Q: How can a small helical binder grip a surface where acidic side chains lie among exposed aromatic and aliphatic ones? It has to cover the greasy patches without leaving buried charges unpaired. The target is a DUF1579 domain-containing protein from Amycolatopsis.

Target sequence: MDERLIGLWSDRMLYPSDVESAELAFRGDGSGWLYWSSWSTEFTVSRYTWAAFTPGKLALKFHRTLGGTWSIDDGVTRHDVESDEKEESVVEVGYEITPGEDPFGSPVTLLSLDRPLDDHLAGSRFAWAEKPESLSDPSADAPRPDPSNPR

Starting binder: RRFGVFSKERRRLLKELRRKLDEAFENPELREAFKRIYREVAGRDDPQEARREYLRRIIEAAEKKGIDFSEYYPLLER

The predicted pose of the binder on its target:
């Protein structure tokens, strides 16, 4: 398992406008999510399990996608879930982790995929954002009988 | 696939806005303004509030340079 993947990766400032953005979260227990959001309040959270047993090869097994709108409530983002669907899809991609720069010339660590994970993403590159200890799935507080708890 | 009720027109406008701001970023004075604004809003407690403020301010900076963004104003409010 390539432990360098474990954490949060974001394309947010790889494009100077931040009109839409995506985050990939890889937790050490093999869980994770793809969070996409737009400036016009759209969001999705696509939950997956992941494996990278061969360095440079990443497999994502998507099992649930939530979608809806976000809003600011008292200075804090709130996610209103409007759809919640099970899915069963597998995405396999090549990846590289390399040094790079953001649009302002500052050094970042880049995760580069050999193809986009989803057609609605801005691209296939993400910058290292933070360690996994502080990660929260944006929609994780739903009380459900399925006790998979990524936090 | 997406399950939201969001219109194709709003998504088209978002992509056009992104491209127009990327083109504005090629102006060296706007690039420095975008960088300053990014640093001023970076690390805010709420990332979506920071994004909203960042985009508002970079659009204002580009408008002061004579670039028209009025087509995208419907994206500012739902």
């Amino acid at each position: 398992m390539d432990e360098r993947l474990i954490g949060l990766w974001s394309d947010r400032m790889l494009y100077p406008s931040d009109v839409e953005s995506a985050e990939l979260a890889f937790r050490g227990d093999g869980s994770g999510w793809l969070y996409w959001s737009s400036w016009s309040t759209e969001f999705t959270v696509s939950r997956y399990t992941w494996a990278a047993f061969t360095p440079g090869k990443l497999a994502l097994k998507f099992h649930r996608t939530l979608g809806g709108t976000w809003s600011i409530d008292d200075g804090v983002t709130r996610h209103d879930v409007e759809s919640d669907e099970k899915e069963e899809s597998v995405v396999e991609v090549g990846y590289e982790i390399t040094p790079g720069e953001d649009p302002f010339g500052s050094p970042v660590t880049l995760l580069s995929l050999d193809r986009p994970l989803d057609d609605h993403l801005a691209g296939s590159r993400f910058a290292w954002a933070e360690k996994p200890e502080s990660l929260s799935d944006p929609s994780a507080d739903a009380p459900r009988p399925d006790p998979s708890n990524p936090r | 696939r997406r399950f939201g009720v969001f219109s194709k027109e709003r998504r088209r406008l978002l992509k056009e806005l992104r491209r127009k701001l990327d083109e504005a970023f090629e102006n060296p004075e706007l690039r420095e303004a975008f960088k300053r604004i990014y640093r001023e809003v970076a690390g805010r407690d709420d990332p979506q509030e920071a994004r909203r403020e960042y985009l508002r301010r970079i659009i204002e900076a580009a408008e002061k340079k004579g670039i028209d963004f009025s087509e995208y104003y419907p994206l500012l409010e739902r």

A: The binder begins with its first and third helices against the target's loops and neighboring strands. All structures here are computed, and every verdict on binding is a prediction from a modeled interface, with nothing measured. Each mutant is compared with the template, meaning the best design so far.

Q: What happens with R2->Y, L21->I and R51->K in the binder?

A: Predicted binding is essentially unchanged, so the template stays. In helix 3, R51 forms a salt bridge with target D18 and hydrogen bonds to nearby groups. Lysine keeps the bridge, loses those bonds and sits near the target's positive R12. Y2 finds target E85, while I21 still meets S17. The binder also repositions, and its R1 pairs with target E87 and D118, so gains may offset losses.

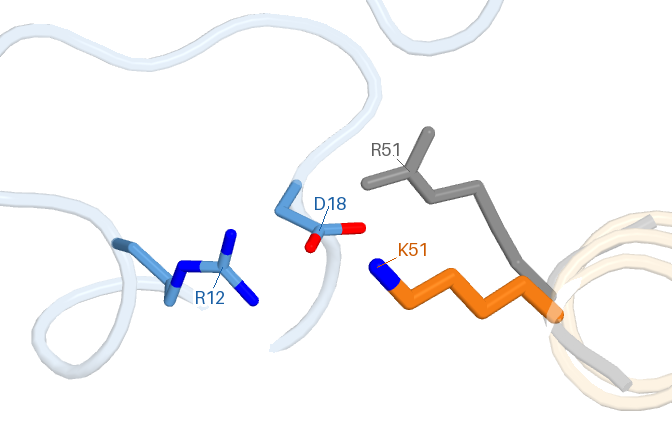
R51->K beside target R12 and D18, with the old binder laid onto the new pose, the old side chain gray, the new one orange and target residues blue. These views use one predicted model apiece and draw its polar contacts as dashes; the text counts only contacts that most of the models share.

Q: And R51->T alone?

A: Predicted binding is much weaker. Threonine hydrogen bonds to target R12 and D18, but gives up the salt bridge, the bonds to S21, S37 and S38, and the contact with W39. This pocket probably needs a long, positive side chain.

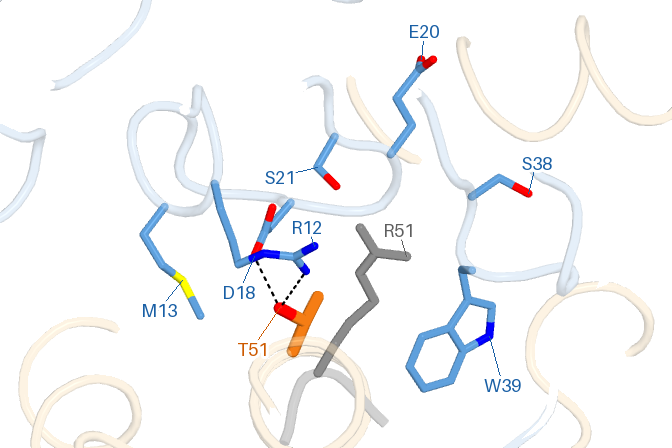
R51->T with target R12, D18, S21, S38 and W39.

Q: What about R2->E with F34->M?

A: This pair reduces predicted binding. R2, in the binder's opening loop, only grazes target T44, and glutamate finds no lasting partner. M34 in helix 2 rests against target P16 more than phenylalanine does. Added negative charge may suit this acidic target poorly, but the contacts give no clear explanation.

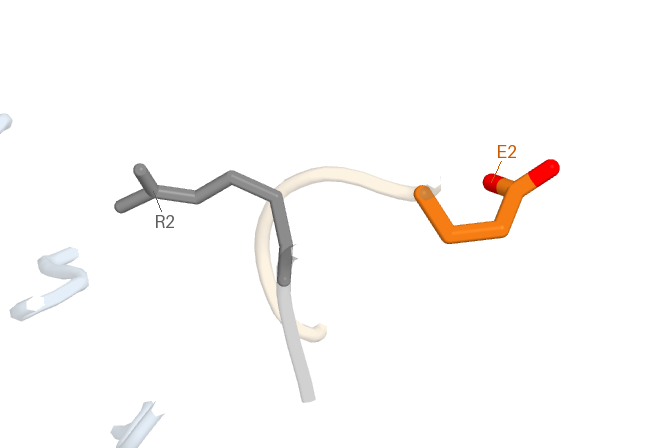
R2->E, with the old binder laid onto the new pose and no target residue close enough to draw.

Q: Does F25->Y make a difference?

A: Predicted binding stays about the same, and the template keeps phenylalanine. F25 in helix 1 covers target P16, P103 and F104. Tyrosine holds both prolines and trades F104 for a hydrogen bond to the P103 backbone, apparently an even exchange.

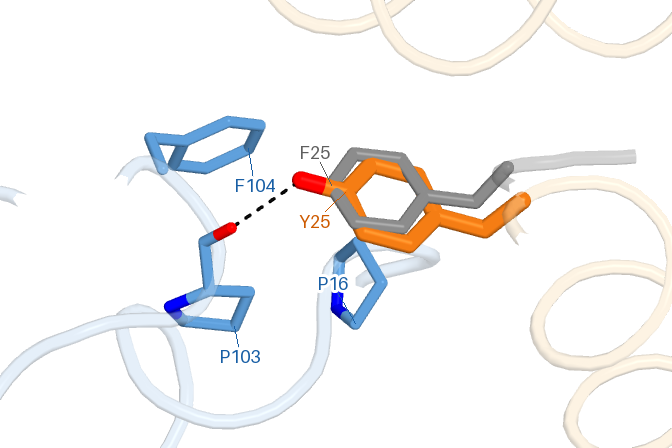
F25->Y with target P16, P103 and F104.

Q: How does the mutant with L55->W and L76->Y fare?

A: Its predicted binding is weaker. L55 in helix 3 nestles among target S17, D18, V19 and W39, whereas tryptophan reaches only W39. In helix 4, Y76 retains little of leucine's contact with that same W39. Binder R51 also loses its bond to the D18 backbone. The larger rings may fit poorly here, though neither is tested alone.

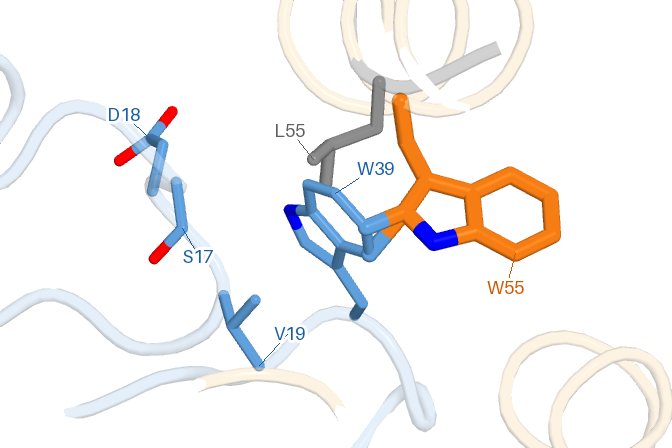
L55->W with target S17, D18, V19 and W39.

Q: Suppose F25->A, R31->W and D46->R come together?

A: Predicted binding is reduced. A25 keeps target P16 but lets go of P103 and F104, while W31 in helix 2 moves onto P16 and P103. The binder's loop residue D46 hydrogen bonds to target T77, and arginine makes no stable contact in its place. Either loss could outweigh what tryptophan adds.

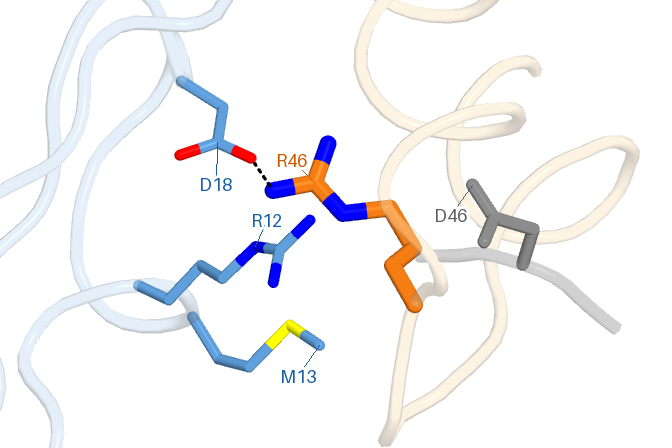
D46->R with target R12, M13 and D18, the old binder laid onto the new pose.

Q: What does D22->A do?

A: Predicted binding is stronger, and this mutant becomes the template. Aspartate in helix 1 lies against target P16, which offers its charge no partner. Alanine touches both P16 and Y15. A small, helix-favoring, nonpolar residue probably costs less to bury there. Contacts rearrange elsewhere too: binder R10 gains a salt bridge with target E42, while K15 loses its bridge to E20.

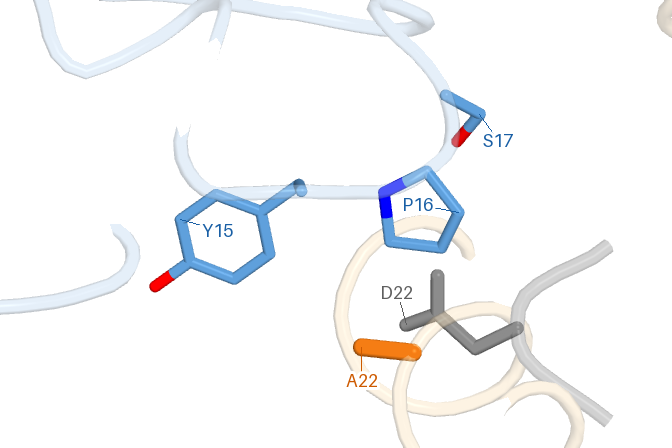
D22->A with target Y15, P16 and S17.

Q: What comes of R18->K with D45->S?

A: They improve predicted binding, and both enter the template. R18 in helix 1 by now bridges target D11 and E20. Lysine preserves those bridges and the contacts with Y15 and V19, exchanging S21 for A122 and dropping a bond to the D11 backbone. Loop position 45 has no persistent target contact with either residue. A slimmer cation or the removal of an acid might help, but the credit cannot be divided.

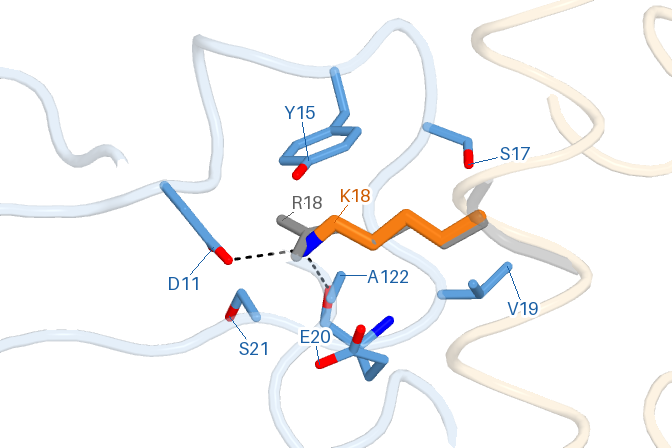
R18->K with target D11, Y15, V19, E20 and A122.

Q: And L14->T?

A: Predicted binding is greatly reduced. L14 in helix 1 lies across target V19, E20 and W36, and the shorter threonine no longer reaches W36. Binder R10 also loses close packing with target E42, as does R51 with W39. Leucine seems to fill a hydrophobic space that helps seat its neighbors.

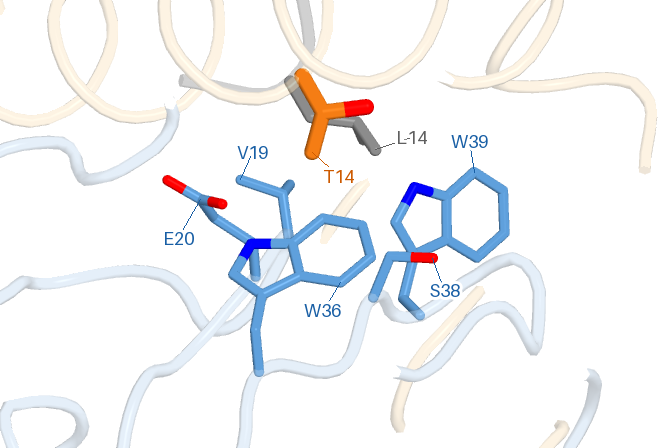
L14->T with target V19, E20, W36 and W39.

Q: How about R39->A in the binder?

A: Predicted binding is effectively unchanged, and the template retains arginine. Neither side chain at this helix 2 position consistently touches the target, which probably explains the indifference.

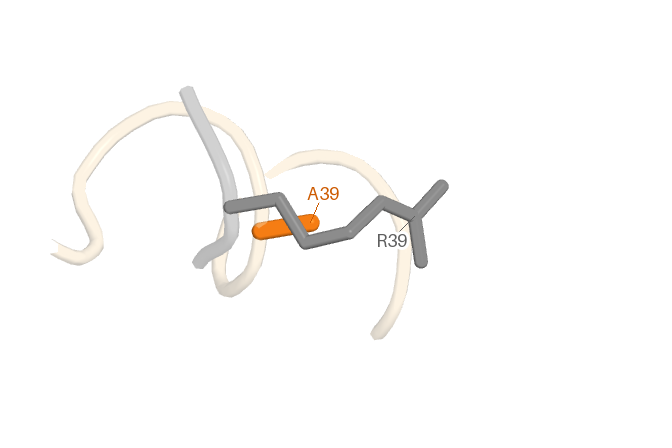
R39->A, with no target residue close enough to draw.

Q: What if R10->S accompanies L14->K?

A: The result is weaker predicted binding. R10 in helix 1 hydrogen bonds to target S40 and pairs with E42. Serine gives up both interactions, and K14 takes them over, but without leucine's contacts to E20 and W36. Relocating the charge apparently fails to replace having both a cation and a hydrophobic anchor.

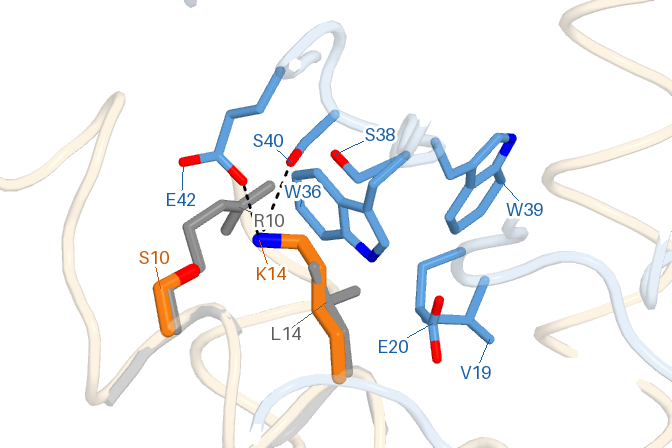
L14->K and R10->S with target V19, E20, W36, S40 and E42.

Q: What is the effect of L75->K?

A: It reduces predicted binding. In this template, L75 in helix 4 only brushes target W39, and lysine makes no lasting contact. So small a loss hardly explains the result; leucine may also support the binder's own fold.

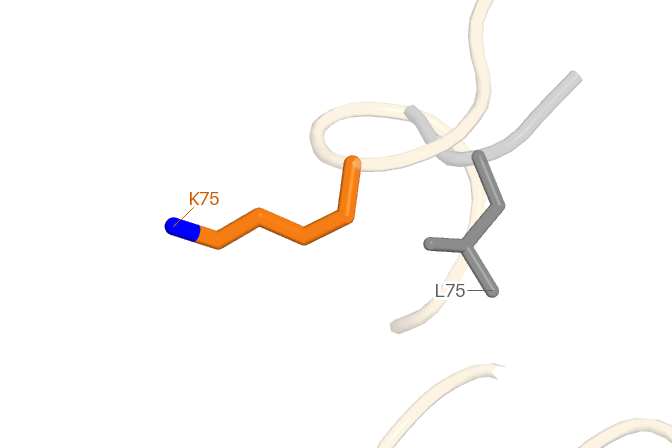
L75->K, with no target residue close enough to draw.

Q: And L21->F together with L75->F?

A: Predicted binding is far weaker. F21 in helix 1 presses on target S17, which leucine merely skims, and F75 stays at the fringe of W39. Meanwhile binder K18 loses target V19, and R19 loses A122. The added bulk may unsettle helix 1, although either ring could be responsible.

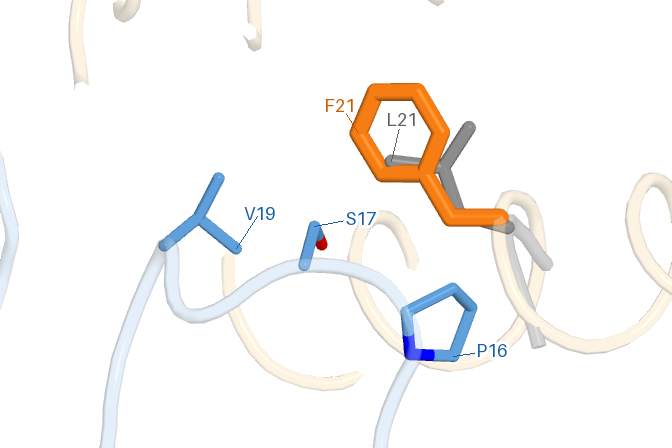
L21->F with target P16, S17 and V19.

Q: Where do L14->M, K15->E and L17->F lead?

A: To much weaker predicted binding. Of leucine's partners, M14 keeps only target V19, which F17 also touches, as L17 does. K15 hydrogen bonds to the backbone of target D119 and lies along L121 and A122; glutamate abandons these and approaches the negative E20. The binder settles differently, and its K18 loses the bridge to D11. Repulsion and poorer packing plausibly both contribute.

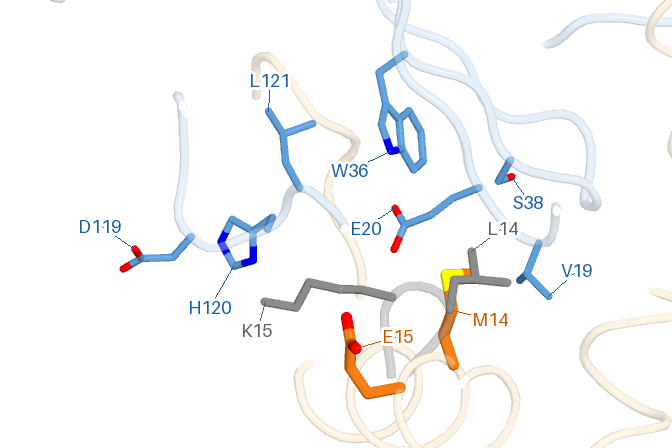
L14->M and K15->E with target V19, E20, W36, D119 and L121.

Q: What about L14->I with R51->K?

A: Predicted binding is sharply reduced. Isoleucine, like threonine, branches near the backbone and misses target W36. K51 keeps the D18 salt bridge and the W39 contact but loses the backbone hydrogen bond. Since lysine appears earlier in a mutant with no net penalty, position 14 is the likelier cause, though the template and accompanying mutations differ.

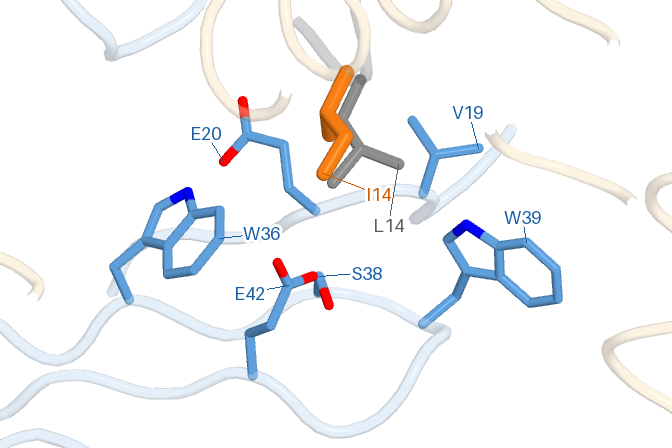
L14->I with target V19, E20 and W36.

Q: How do R19->L, K35->I and R52->Y turn out?

A: Predicted binding is improved, and all three join the template. Each keeps a target partner: L19 in helix 1 meets A122, though without arginine's backbone bond; I35 in helix 2 meets F104; and Y52 in helix 3 meets W39. Uncharged side chains probably suit these nonpolar spots better. Binder R1 also gains contacts with target S46, F62 and E87, and no single mutation can be credited.

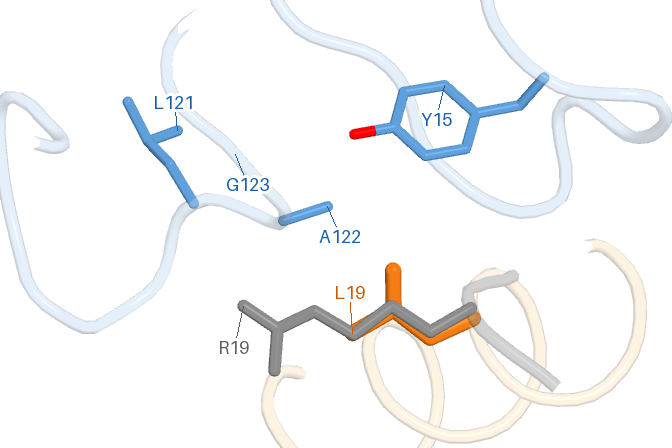
R19->L with target Y15, L121, A122 and G123.

Q: And L14->T with F25->S?

A: Predicted binding is weaker, so the template stands. T14 again misses target W36, and S25 keeps P16 while losing P103 and F104. Binder R1 also slips from S46 and F62. Shrinking both side chains likely leaves too little hydrophobic cover.

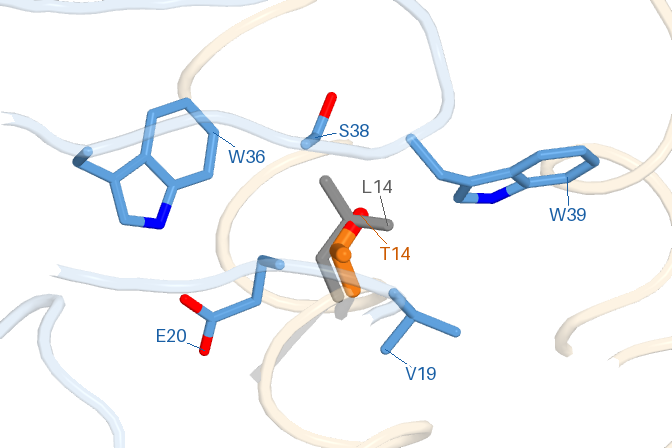
L14->T with target V19, E20, W36, S38 and W39.

Q: Which design is best overall?

A: The template carrying D22->A, R18->K, D45->S, R19->L, K35->I and R52->Y. Its predicted binding is much stronger than the starting binder's, and its interface is modeled with confidence.

Final binder: RRFGVFSKERRRLLKELKLKLAEAFENPELREAFIRIYREVAGRSDPQEARYEYLRRIIEAAEKKGIDFSEYYPLLER

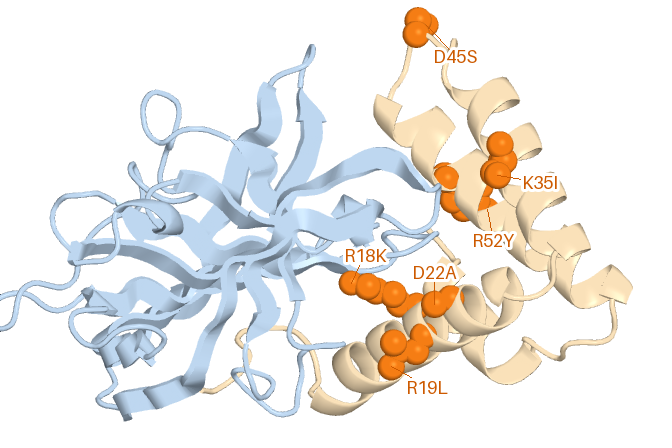
The final complex, with the target pale blue, the binder pale orange and side chains that differ from the start shown as orange spheres.

Q: What does this target want from a binder?

A: The predictions favor well-fitted nonpolar side chains interspersed with cations that reach its acids. The clearest cases are binder L14 against target V19 and W36, and a long positive residue at 51, preferably arginine, against D18. Binder K18 pairs with target D11 and E20, R10 with E42, and R1 with E87 and D118, while K15 bonds to the D119 backbone.

Position 22 favors alanine over aspartate beside target P16, and position 25 accepts phenylalanine or tyrosine over P16 and P103. On evidence from combined mutations, binder L19, I35, Y52 and L55 suit the nonpolar surfaces of target A122, F104 and W39.

The predictions argue against threonine at 14 or 51 and lysine at 75. Less certainly, because these come in combinations, they discourage other replacements for L14, acids at 2 or 15, small residues at 25, and bulky rings at 21, 55, 75 or 76.